# Editing a minibinder against a Xanthobacter PemK/MazF toxin

The target is a type II toxin-antitoxin system PemK/MazF family toxin from Xanthobacter.

Target sequence: MSTNPLMPGRIVHYVLPETNPRAGEIRPAIIVRVNTGLDHPGLGGLCNLKVVTDGPNDDFLPDLWVGSVPFSEQPEPGCWSWPRPVGLERPRS

Starting binder: MSALDAYKELRRLAYRFKRELRERGASKSREEIKEDFKKVVIELGGEALEYIRQYPSVDDFLDDFADNGVDFFLGKKSISDVLDYNFSKYVQ

All structures and binding outcomes here are computed predictions, not laboratory measurements.

## Y7->D/Y15->F/R19->E

What happens when the binder's first helix gains two acids and trades a tyrosine for phenylalanine?

Result: The candidate ranks far worse, with no reliable pose. In the starting design, Y7 rests against target L43, L46 and P70 and hydrogen-bonds to the S68 backbone. Binder Y15 lies on target P17 and T19, while R19 forms a salt bridge with target E18. Aspartate seems ill suited to a greasy patch, and glutamate could repel E18, but their effects cannot be separated.

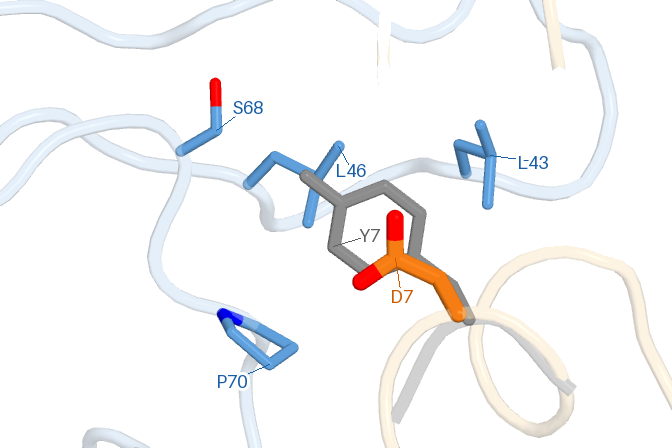
Y7->D overlaid on the earlier pose near target L43, L46, S68 and P70, with the old side chain gray, the new one orange and target residues blue. The close-ups each come from a single predicted structure, whose polar contacts are dashed; the description keeps to bonds found in a majority of the models.

## S78->E/S88->Q

How do longer polar side chains fare in the binder's fourth helix and the loop before it?

Result: This pair ranks better and becomes the working design. S78 had no stable contact, whereas E78 lies against target W65. Position 88 shifts from grazing target H40 to grazing G37 and L38, and binder V91 now meets H40, adding a backbone hydrogen bond. The extra reach plausibly broadens the interface.

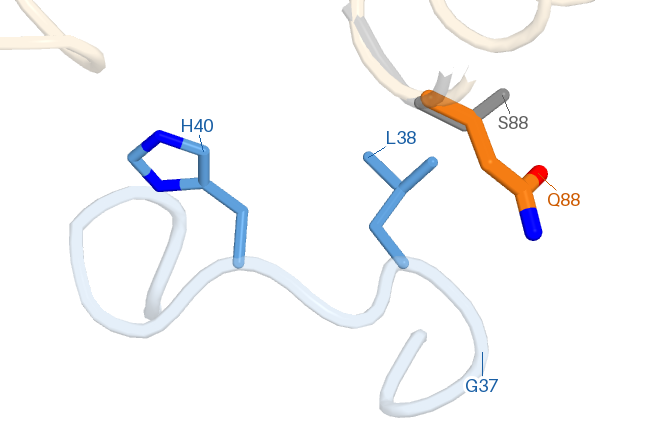
S88->Q beside target G37, L38 and H40.

## Y7->F/R22->S

Can the first helix give up a hydroxyl and an arginine?

Result: The design ranks far worse, and its placement becomes uncertain. Phenylalanine keeps the ring but cannot make Y7's hydrogen bond to the target S68 backbone. Serine is probably too short to replace R22's bond to the target T19 backbone.

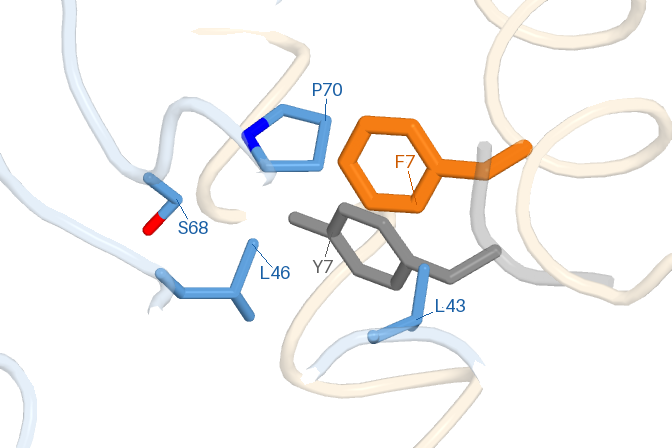
Y7->F with target L43, L46, S68 and P70.

## Y7->K/D84->E

What about a lysine in the first helix and a longer acid in the fourth?

Result: It ranks far worse, without a dependable pose. Lysine would put a charge where Y7 covers the target's leucines. Glutamate may also disturb the fit of D84, which touches target L38 and hydrogen-bonds to S68.

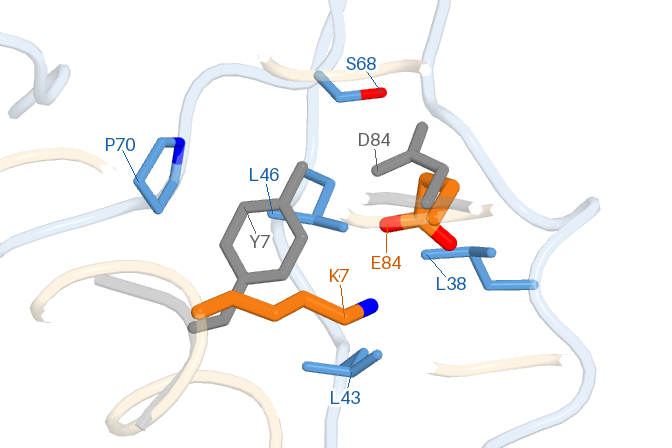
Y7->K/D84->E overlaid on the earlier pose, near target L38, L43, L46, S68 and P70.

## R19->Y/R22->S

What follows from replacing two arginines late in the first helix?

Result: The ranking is about unchanged, so the working design stays. Both positions let go of target E18 and T19, and binder Y15 and K18 lose their packing too. Binder R12 picks up a salt bridge to E18, perhaps compensating. Since R22->S is tolerated here, Y7->F looks the likelier cause of that earlier drop.

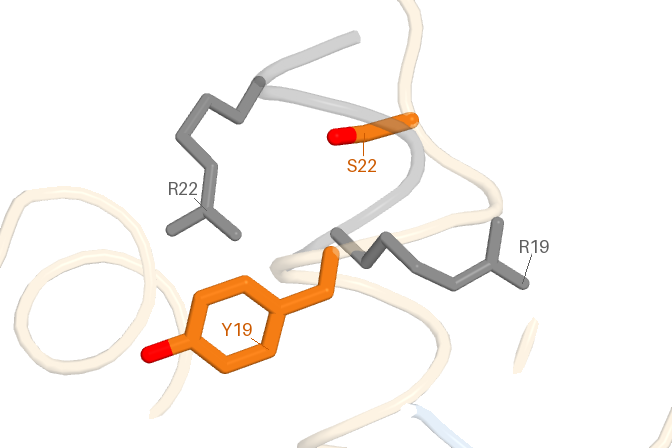
R19->Y/R22->S, with the old binder overlaid on the new pose and no target residue near enough to draw.

## Y7->L/R11->N

How do smaller residues do on neighboring turns of the first helix?

Result: They rank far worse, leaving no trustworthy pose. Leucine stays hydrophobic but lacks Y7's hydroxyl. Asparagine probably cannot match R11, which lies along target P70 and hydrogen-bonds to the backbone of G67 and S68.

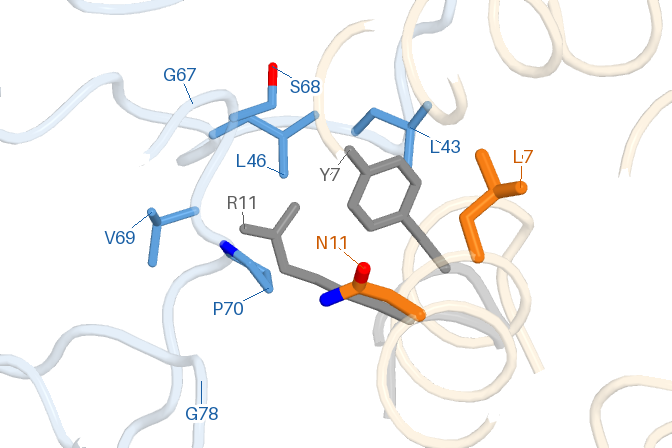
Y7->L/R11->N overlaid on the earlier pose, with target L43, L46, G67, S68 and P70 among the residues drawn.

## R16->N/R22->Y

Can an amide and an aromatic ring stand in for two first-helix arginines?

Result: The candidate ranks far worse and cannot be placed with confidence. The edits remove R16's salt bridge to target E18 and R22's bond to the T19 backbone. That bond was dispensable before, so asparagine at 16 or tyrosine's bulk at 22 may matter more.

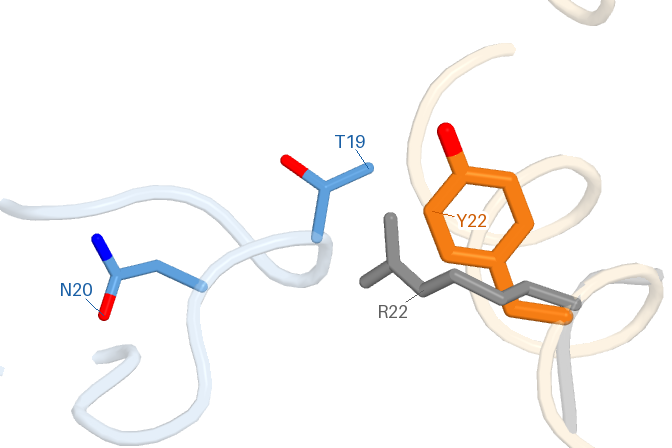
R22->Y overlaid on the earlier pose, beside target T19 and N20.

## Y7->E/K8->L

What do an acid and a leucine do side by side in the first helix?

Result: Together they rank far worse, with no settled pose. Besides losing the Y7 ring, the binder loses K8, which lies on target P70 and C79 and pairs with E76. Leucine could supply packing, but no charge.

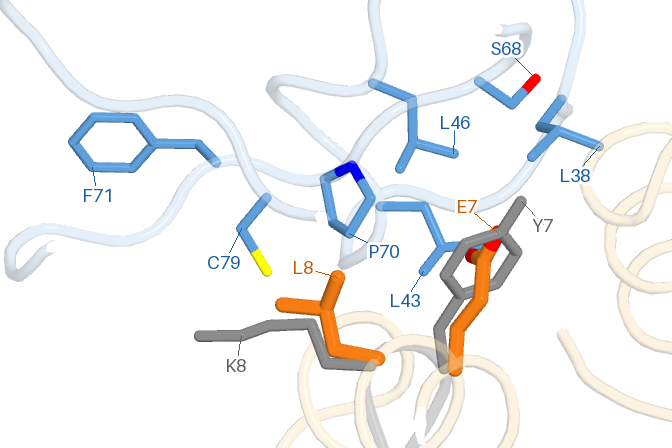
Y7->E/K8->L overlaid on the earlier pose, with target L43, L46, S68, P70 and C79 among the residues drawn.

## K8->R/Y15->F/S80->A

How does the binder respond to three conservative swaps?

Result: This set ranks far worse, and no reliable pose emerges. Arginine keeps K8's charge, phenylalanine keeps Y15's ring, and alanine is close in size to S80, which sits against target G67 and S68. The old contacts do not explain so large a drop.

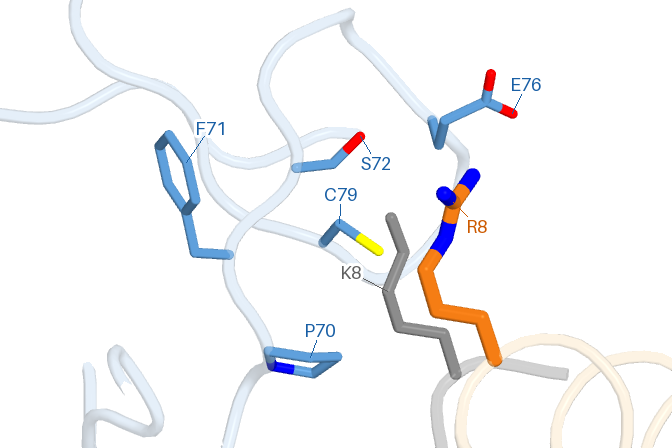
K8->R near target P70, F71, S72, E76 and C79.

## S80->E/V91->E

What happens with glutamates in the fourth helix and the binder's tail?

Result: The design ranks far worse and lacks a convincing pose. E80 may crowd the target's G67 and S68 loop, while E91 replaces a compact hydrophobic side chain against target H40.

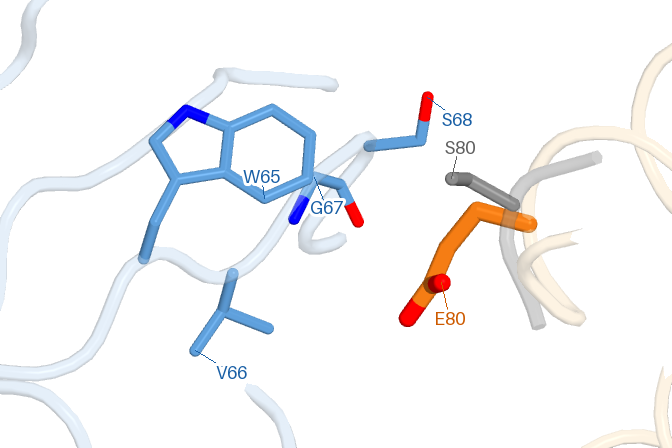
S80->E near target W65, V66, G67 and S68.

## R11->Q/K18->R

What if one basic residue in the first helix turns neutral and another grows?

Result: Again the candidate ranks far worse, with an uncertain pose. K18 lay against target T19, and arginine is a mild replacement. Shortening R11 seems the likelier problem, given its bonds to the target backbone, though neither edit is tested alone.

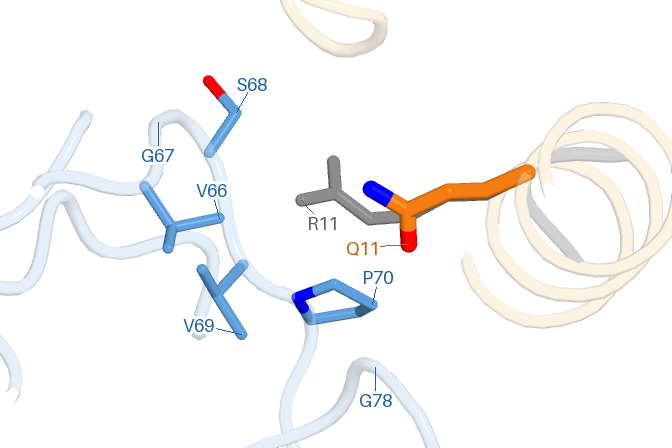
R11->Q overlaid on the earlier pose, with target G67, S68 and P70 among the residues drawn.

## Y15->S/S80->A

How does the design fare with a smaller residue in each of the first and fourth helices?

Result: It ranks far worse. A80 still sits against target G67 and S68, but S15 only brushes T19 and no longer covers P17. Binder R19 also loses its salt bridge to target E18. These changes suggest the missing ring is costly.

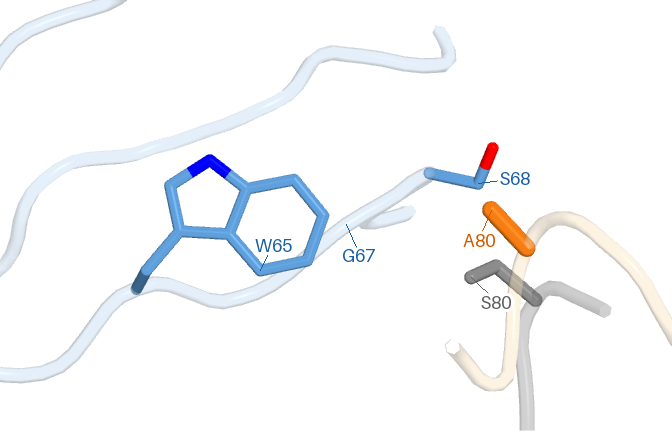
S80->A beside target W65, G67 and S68.

## Y15->W/D84->N/F87->R

What comes of a larger ring in the first helix and a more positive fourth helix?

Result: The combination ranks far worse and yields no credible pose. Tryptophan may not fit Y15's place on target P17 and T19. Asparagine removes D84's charge near target S68, and arginine replaces F87's hydrophobic contact with target L43. Any of these could contribute.

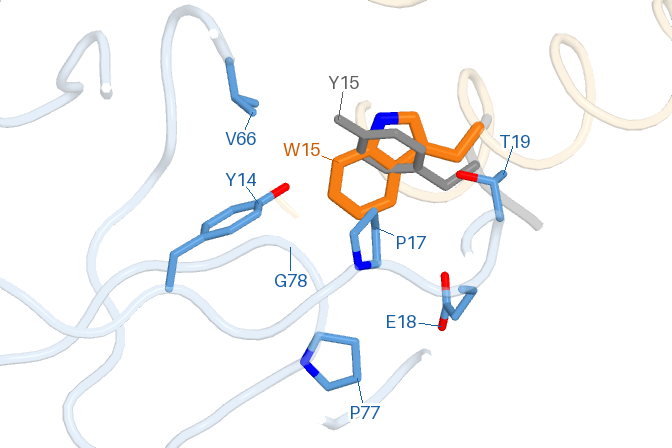
Y15->W with target P17, E18 and T19 among the residues drawn.

## R19->E/D84->R

What if charges are reversed in both helices?

Result: The candidate ranks about level and is not kept. E19 leaves target E18, and R84 exchanges target L38 and S68 for a hydrogen bond to the G37 backbone. The binder shifts: K8 and R11 come off target P70 as L4 moves onto it. New contacts apparently offset lost ones.

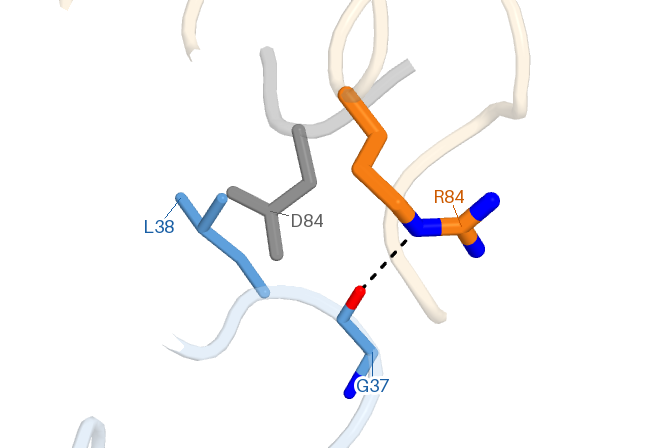
R19->E/D84->R viewed at position 84, near target G37 and L38, with the old binder overlaid on the new pose.

## Y15->L/D84->E

How does leucine in the first helix combine with a longer acid in the fourth?

Result: This pair ranks worse. E84 keeps target L38 and S68, reaches L46 and hydrogen-bonds to N35. However, L15 merely skims target T19, and binder K18 and R19 lose their holds on T19 and E18. Losses at that end seem to outweigh the gains.

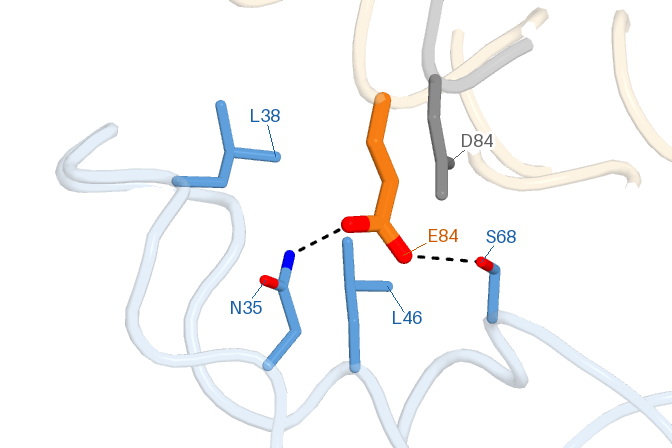
D84->E among target N35, L38, L46 and S68.

## E9->L/R16->I/Q92->N

What do two hydrophobic residues in the first helix and a shorter final residue bring?

Result: The candidate ranks better and is the new working design. Positions 9 and 92 have no lasting target contact before or after. I16 still touches target E18, but the salt bridges from binder positions 16 and 19 give way to one from R12. Binder L4 also gains contact with target P70. Which edit helps is unresolved.

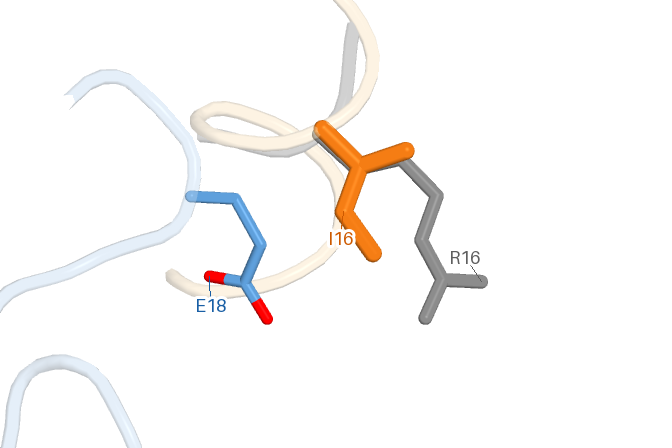
R16->I beside target E18.

## Y51->F/S80->G

What happens when the second helix loses a hydroxyl and the fourth loses a side chain?

Result: These edits rank better and are carried forward. F51 only grazes target H40, as Y51 did, and G80 loosens contact with G67 and S68. Elsewhere, binder A3 and Y55 engage H40 and Y7 adds a hydrogen bond to S68, while L4 leaves target L43 and P70. A small resettling may explain the gain.

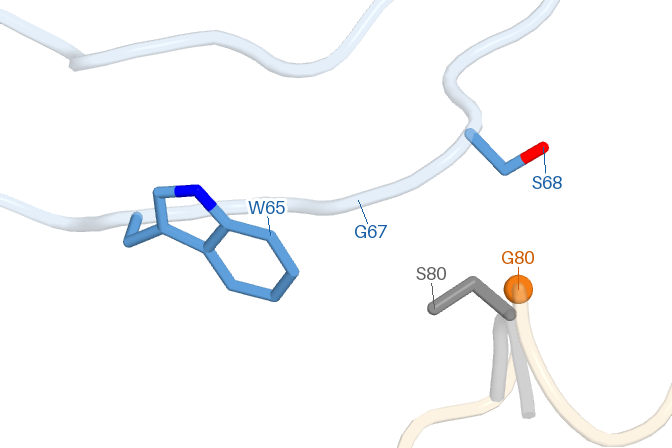
S80->G near target W65, G67 and S68.

## I16->R/D84->N

How does restoring an arginine combine with neutralizing an aspartate?

Result: The candidate ranks worse and is set aside. R16 touches target E18 without regaining its salt bridge, and N84 keeps D84's contacts with target L38 and S68. The recently gained contacts of binder A3, Y7 and Y55 disappear, which may account for the decline.

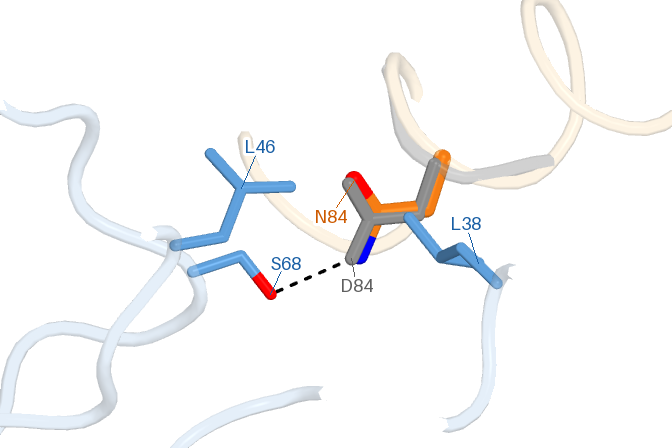
D84->N near target L38, L46 and S68.

## The final design and what the target wants

The best design carries E9->L/R16->I/Y51->F/S78->E/S80->G/S88->Q/Q92->N. It ranks far better than the start, with a confidently predicted interface.

Final binder: MSALDAYKLLRRLAYIFKRELRERGASKSREEIKEDFKKVVIELGGEALEFIRQYPSVDDFLDDFADNGVDFFLGKKEIGDVLDYNFQKYVN

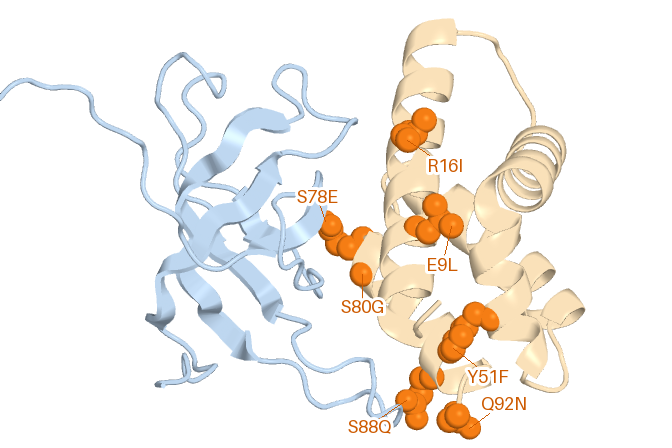
The final complex, with the target pale blue, the binder pale orange and side chains that differ from the start as orange spheres.

The predictions favor keeping the core of the binder's first helix. Y7 offers a ring to target L43, L46 and P70 and a hydroxyl to S68. K8 pairs with target E76, R11 reaches the G67 and S68 backbone, and Y15 covers P17 and T19. Every candidate altering these positions ranks lower, although each also carries other edits.

Target E18 appears content with a salt bridge from binder R12 and packing from I16, while the arginines at 19 and 22 look replaceable. Around the fourth helix, the predictions favor E78 against target W65, glycine at 80, D84 bonded to target S68, and hydrophobic F87 on target L43. Binder Q88 ends up hydrogen-bonded to target D39, with A3, Y55 and V91 around target H40.

On this evidence, avoid replacing Y7 even with phenylalanine, shortening R11 or shrinking Y15, and be wary of charged side chains at binder positions 80, 87 and 91.